# Shaping a nanobody against a recombinase

Recombinase target: MKRSPLKSRRDKPRRKAPERVQHNRTKPKAGAPPTARERQHIAEVGAMPCLVCGRPSTVHHVTASRHGGRITRTHKRVVPLCPVHHQIQHGPRESVEALNHGGFFDEYGIDLLAVADRLWAAFEARG

Starting nanobody: DVQLVESGGGLVQPGGSLRLSCAASESRDTSPSGAWYRQGPGEQRELVAVIMPTEYPQYADSVKGRFTISRDNAKNMVYLLMSNLRPEDTAVYYCNRYRPFPWGQGTQVTVSS

Computed backbone of the complex, before any changes:
């Protein structure tokens, strides 16, 4: 990959290959792909009904506690939420994206991190 | 427009039991999830129990082992069975079934000797 220039305008010479790759690698990843077991877990969670309304779900990766602290994104911490309760931000604030995890708990009494951890534990117990 | 009606409260002695009920006016508009909250005089409303379609119920630590939330989908009911009641369980109890519902009137539970 190309290197970034070591010096700015001291006119070095020609070699201005930027070190963009190393800087990109220091950013938080968008997410590593799931392992085979993680894919199975995600598929099973996505087939579950929405935790709030029971309608067909998408899969939400839980990245915060109900108290606001950031949680590392993993493919193990997933919960089933329909689009209304997962992602929709227009209209009444009903989704975790609109409410954040604390607001979601205040509205529904559902601790999404706790649910995610229990769903993973149940999956592991089955082998 | 779903209306939620709590019932089943009353005066009981410590150690007693009550079953609270939460009725909804229309079955097709209610979530399979349900929750019970309570509020004592001068206190904030606090979560007591929640039941979800695909998960085990969750309980506040103060009631775990004593209270049981359940539902009857055929009757569109959510219940809270309260056992081994203590004076600190005295509160108005409210149910919630699906956001955004207005809070109902609640049902008073008083545990007193």
């Amino acid at each position: 990959m190309k290197r970034s220039p070591l010096k700015s305008r001291r006119d070095k010479p020609r070699r201005k290959a930027p070190e963009r790759v190393q800087h990109n690698r220091t950013k938080p990843k968008a997410g590593a792909p799931p392992t085979a077991r993680e894919r199975q877990h995600i598929a099973e969670v996505g087939a579950m009904p929405c935790l709030v309304c029971g309608r067909p779900s998408t899969v939400h990766h839980v990245t915060a506690s109900r108290h606001g602290g950031r949680i590392t994104r993993t493919h193990k911490r997933v919960v089933p939420l329909c689009p209304v309760h997962h992602q929709i931000q227009h209209g009444p604030r009903e989704s975790v994206e609109a409410l954040n995890h604390g607001g979601f708990f205040d509205e529904y009494g559902i601790d999404l991190l706790a649910v995610a951890d229990r769903l993973w534990a149940a999956f592991e117990a089955r082998g | 427009d779903v209306q939620l009606v709590e019932s089943g409260g009353g005066l009981v002695q410590p150690g007693g039991s009550l079953r609270l009920s939460c009725a909804a006016s229309e079955s097709r508009d209610t979530s399979p999830s349900g929750a019970w909250y309570r509020q004592g005089p001068g206190e904030q409303r606090e979560l007591v129990a929640v039941i979800m379609p695909t998960e085990y119920p969750q309980y506040a630590d103060s009631v775990k082992g004593r209270f049981t939330i359940s539902r009857d989908n055929a009757k569109n009911m959510v219940y809270l069975l309260m056992s081994n009641l203590r004076p600190e369980d005295t509160a108005v109890y409210y149910c919630n079934r699906y956001r955004p519902f207005p809070w109902g009137q609640g049902t008073q539970v008083t545990v007193s000797s």

The site combines a target loop around L51 and V52 with helices and a connecting loop spanning F105 to L119. The nanobody starts with all three CDRs, plus framework residue L47, against this surface. Numbering runs sequentially along each chain, without an antibody scheme.

All structures and binding changes here come from computer modelling, not measurement. Each trial mutates the baseline, the best nanobody so far.

## 1. V50A and E55K

After these CDR2 mutations, how well does the nanobody bind?

Probably far less well, so the baseline stays. Binder V50 rests on target G109, while binder E55 has no consistent partner. The variant finds no reliable placement. Alanine may leave a gap over the glycine, but the charge reversal could also matter.

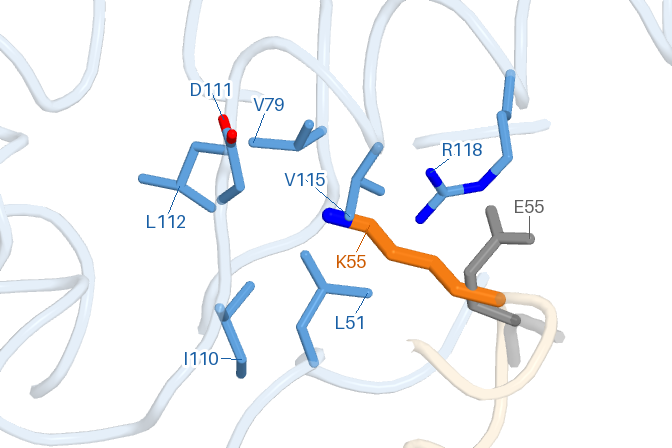
E55K near target L51, D111 and R118, with designs superimposed, the old side chain gray, the new orange and the target blue. These views use one predicted model apiece and draw its polar contacts as dashes; the text goes by what most predictions agree on, which may be fewer bonds.

## 2. S31N and Y98R

Is this pair predicted to help binding, hinder it, or neither?

It helps, and becomes the baseline. N31 grazes target G54 as well as C53. R98 trades tyrosine's packing on target V52 and C53 for light contact with them and H85. Binder Q58 gains a hydrogen bond to target R118, though the mutations' own contacts hardly explain the improvement.

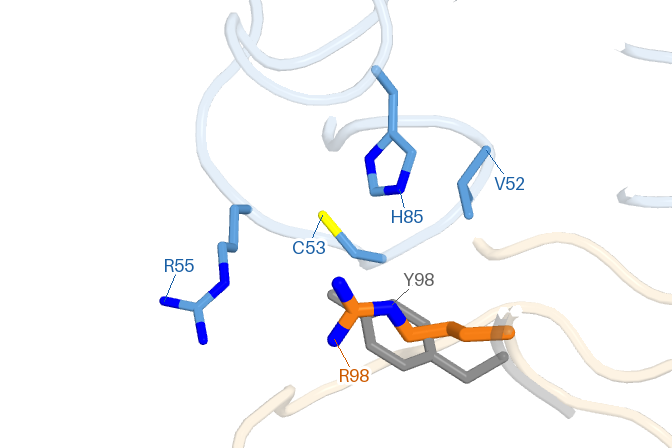
Y98R beside target V52, C53, R55 and H85.

## 3. D29F, M52I, P53I and E55G

Is this variant predicted to bind more tightly than the baseline?

No, far less tightly, and it is dropped. In the baseline, binder D29 and E55 form salt bridges with target R55 and R118 respectively, while M52 and P53 both lie against target L51. The variant has no dependable pose. Removing both acids may contribute, but no mutation is isolated.

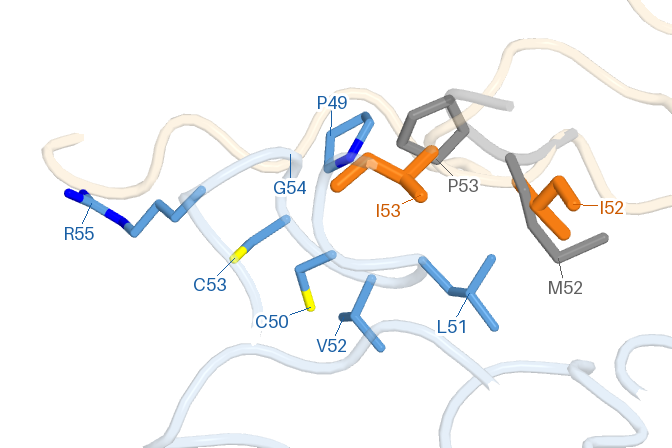
P53I and M52I near target P49 through R55, with designs superimposed.

## 4. D29P, P32L, E55Y and R99Q

What is the expected effect of these four on binding?

A large decline, leaving the baseline in place. L32 settles on target C53, and Y55 on target L51, V115 and L119. However, the salt bridges from binder positions 29, 55 and 99 to target R55, R118 and E107 all disappear. The added packing seemingly cannot compensate.

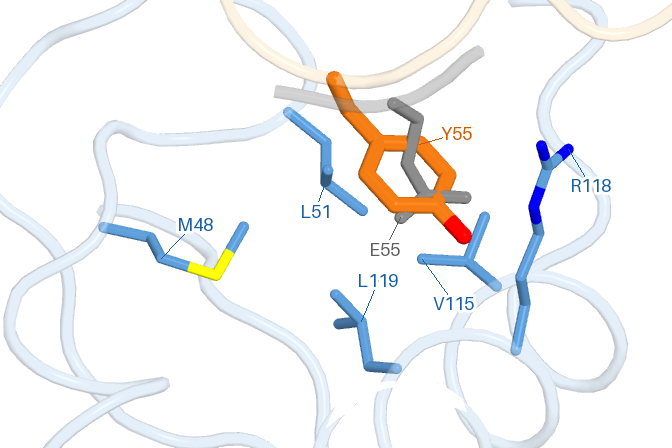
E55Y among target L51, V115, R118 and L119.

## 5. P100S

With this CDR3 mutation, is binding predicted to drop?

No, it is predicted to rise greatly, and S100 is carried forward. Proline only brushes target E107, whereas serine hydrogen-bonds to it through both backbone and side chain. Serine supplies a backbone NH and a hydroxyl that proline lacks, plausibly explaining the gain. Binder Q58 also switches from target R118 to D111's backbone.

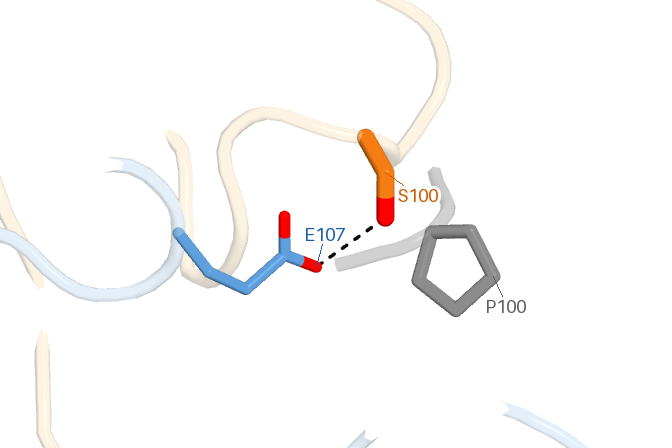
P100S beside target E107, with designs superimposed.

## 6. S100D

How well does the nanobody bind with aspartate here?

Probably much less well, so serine stays. The backbone hydrogen bond to target E107 survives, but the side-chain bond is lost and two negative charges now sit close together. Repulsion and the missing hydroxyl are the likely costs.

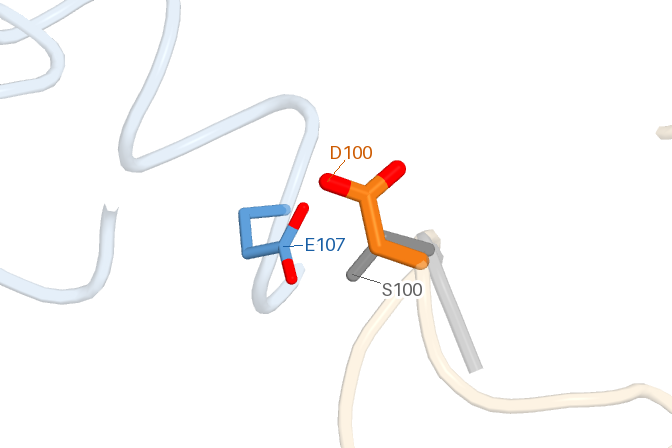
S100D beside target E107.

## 7. S33A, P53M, Y56M and P57T

Are these a predicted help, a hindrance, or neither?

A help, and all four enter the baseline. M53 adds a backbone hydrogen bond to target L51, and T57's backbone bonds to target R118. M56 extends tyrosine's contact with R118 to target V115 and L119. Together these apparently outweigh position 33 releasing target V52 and binder E55 losing its salt bridge.

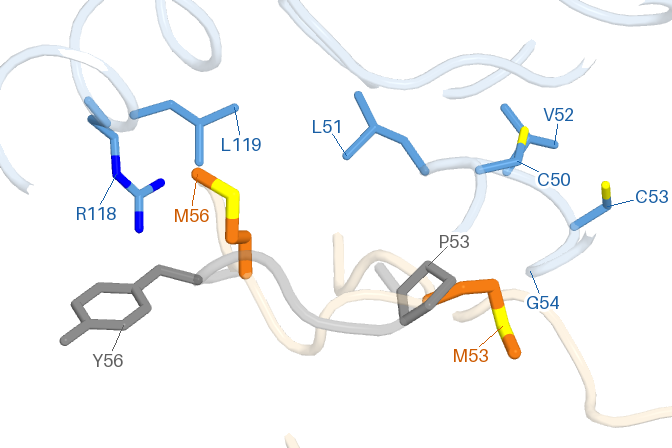
P53M and Y56M with target L51, C53, R118 and L119.

## 8. T30P, M53I, Q58N and R98G

Does this variant bind more tightly in the model?

No, far less tightly, and it is discarded. Baseline T30 has no steady partner, but M53 holds target L51, Q58 bonds to target D111, and R98 by now forms a salt bridge with target E107. The variant cannot be placed confidently, perhaps because three contact points change at once.

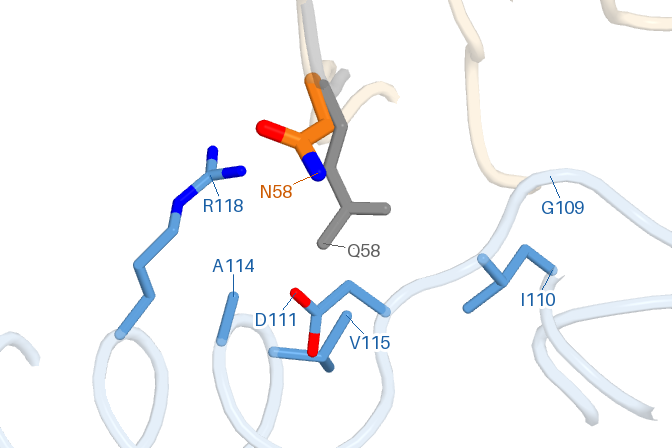
Q58N near target D111, V115 and R118, with designs superimposed.

## 9. M53W

What binding outcome is expected from tryptophan here?

Probably little change, so methionine remains. W53 keeps the backbone bond to target L51, adds packing on target P49 and V52, and hydrogen-bonds to V52's backbone. The position evidently has room, but the extra contacts bring no clear predicted benefit.

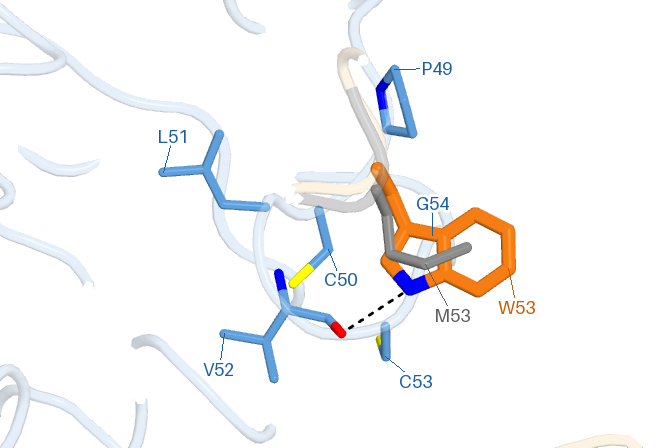
M53W against target P49 through G54.

## 10. M52I

Suppose M52I is introduced alone: is binding predicted to fall?

Yes, steeply, so M52 is retained. Methionine spans target L51, I110 and V115, while isoleucine misses V115. Neighboring binder M53 loses its backbone bond to L51, and new CDR1 contacts do not compensate. The shorter, branched side chain probably fits this hydrophobic patch poorly.

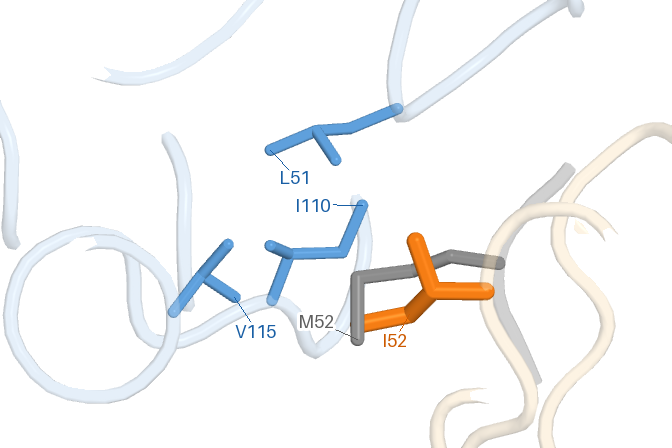
M52I among target L51, I110 and V115.

## 11. T57P and R99Y

After these two, how well does the nanobody bind?

Probably far worse, and neither is kept. In the baseline, T57's backbone bonds to target R118, while R99 lies against target D106 and E107 and bonds to E107's backbone. No credible pose emerges. Proline may disrupt the first bond, and tyrosine removes a positive charge beside two acids.

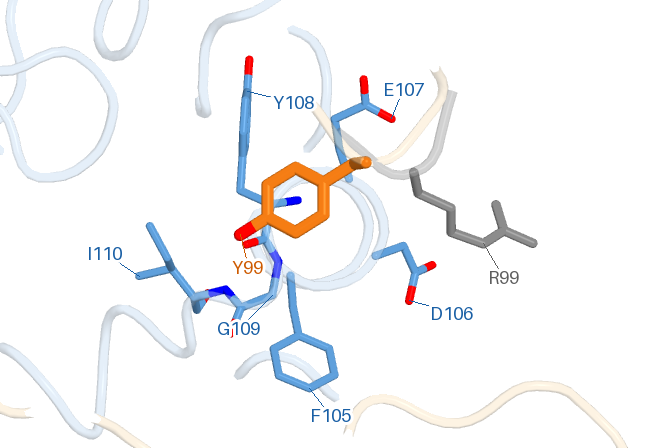
R99Y near target D106, E107 and Y108, with designs superimposed.

## 12. V50A, M56F, R98Y and R99L

What is the predicted verdict on this set?

A major hindrance, so the baseline stands. The original side chains cover target G109, the V115 to L119 stretch, and the acids around E107. The variant's placement is uncertain. Losing both arginines is a plausible cause, although the CDR2 mutations could contribute.

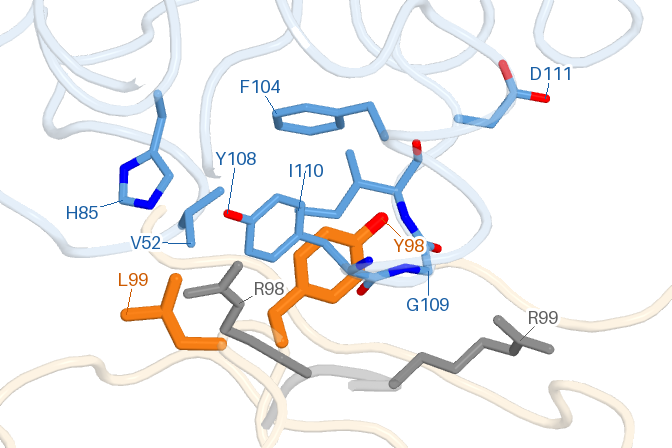
R98Y and R99L near target V52, Y108 and I110, with designs superimposed.

## 13. T57M and R98K

Is this variant expected to bind more tightly than the baseline?

No, about as tightly, and the baseline is unchanged. M57 preserves the backbone bond to target R118. K98 still rests on target E107 and Y108, but loses the salt bridge and the contact with target E94. That bridge may be dispensable while a positive charge remains, unless M57 offsets its loss.

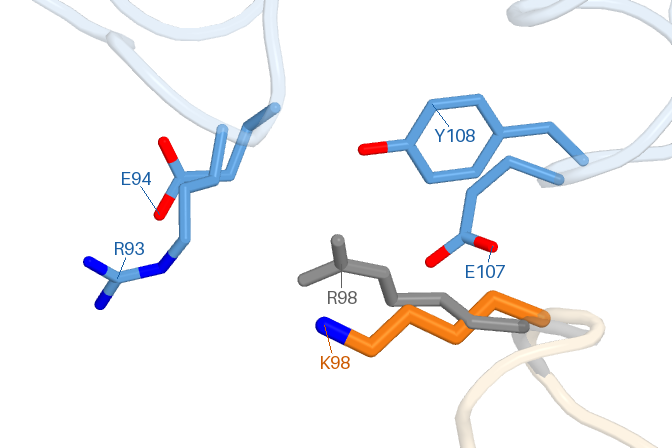
R98K beside target E94, E107 and Y108.

## 14. M52I and Q58M

What is this pair expected to do to binding?

Weaken it greatly, so both are left behind. Of methionine's three target partners, I52 keeps only I110. M58 gives up the hydrogen bond to target D111 and lies on I110 and V115 instead. Since M52I is costly alone, Q58M's own effect is unclear.

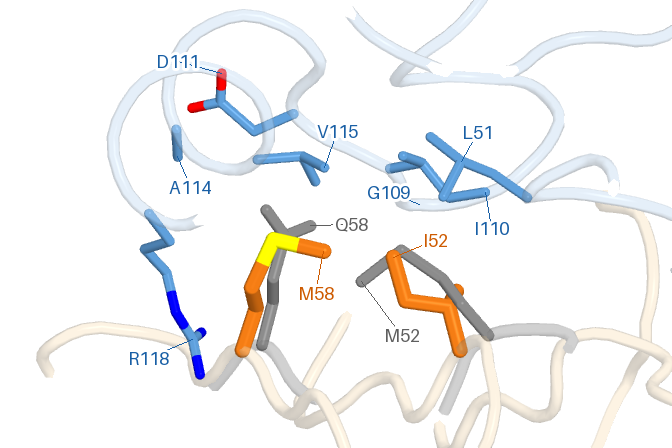
Q58M and M52I near target L51, I110, D111 and V115.

## 15. V50L, M56L, R99L and S100P

With these four, is binding predicted to drop?

Yes, sharply, and the baseline holds. The leucines replace side chains resting on target G109, R118 and E107, and no convincing pose results. Restoring P100 removes the groups that hydrogen-bond to E107, a likely contributor given trial 5.

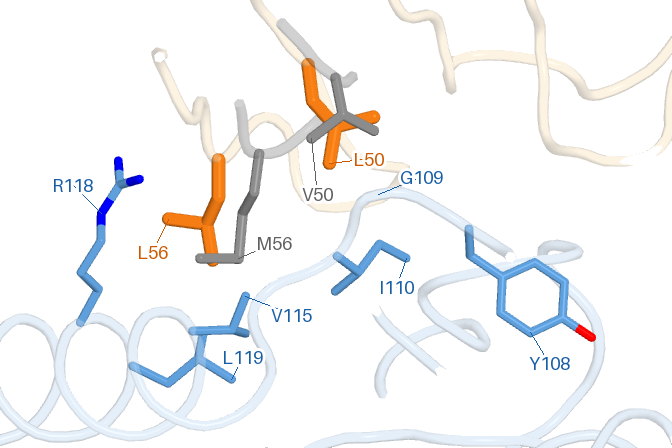
M56L and V50L near target G109, V115 and L119, with designs superimposed.

## 16. V50H, M56Y, Q58S and R98Y

How well does the nanobody bind after these mutations?

Probably far less well, so none is adopted. The original residues contact target G109, L119, D111 and E107 respectively, while the variant has no trustworthy pose. Histidine might crowd G109 and serine fall short of D111, but their effects cannot be separated.

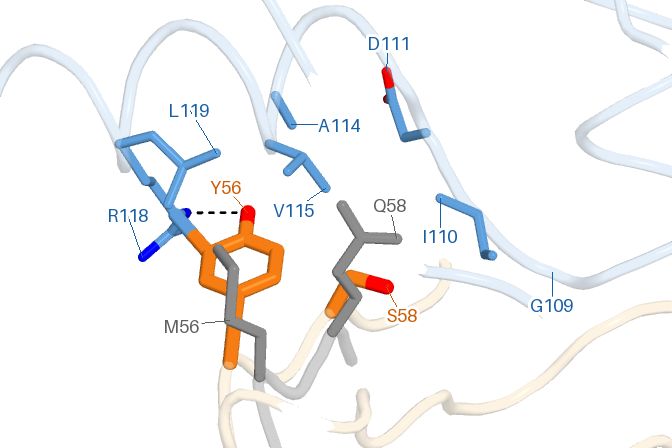
M56Y and Q58S near target D111, R118 and L119, with designs superimposed.

## What does this target want from a binder?

The best design comes from trial 7 and carries S31N, S33A, P53M, Y56M, P57T, Y98R and P100S. It has a confidently modelled interface and is predicted to bind far better than the starting nanobody.

Final sequence: DVQLVESGGGLVQPGGSLRLSCAASESRDTNPAGAWYRQGPGEQRELVAVIMMTEMTQYADSVKGRFTISRDNAKNMVYLLMSNLRPEDTAVYYCNRRRSFPWGQGTQVTVSS

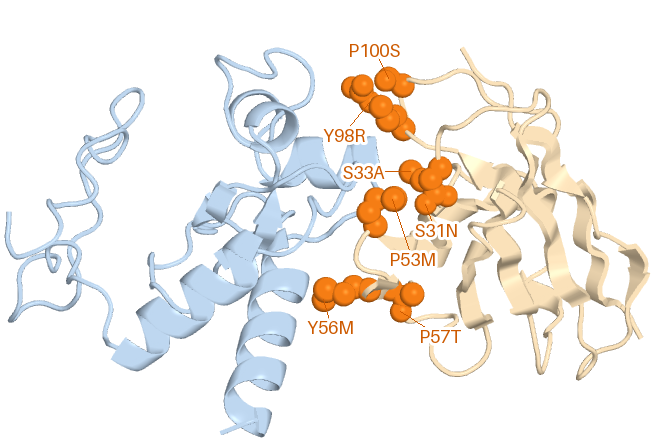
The final complex, with the target pale blue, the nanobody pale orange and mutated side chains as orange spheres.

In CDR2, the predictions favor long, flexible hydrophobic side chains: M52 across target L51, I110 and V115, with M53 and M56 on either side. Position 53 also accepts tryptophan. Backbone hydrogen bonds from positions 53 and 57 hold target L51 and R118, and Q58 bonds to target D111. Binder V50 covers target G109; every variant replacing it fares badly, though always with other mutations.

In CDR3, they favor a hydrogen-bond donor, serine, at 100 and, less certainly, positive side chains at 98 and 99, all facing target E107. The clearest things to avoid are isoleucine at 52 and aspartate or proline at 100.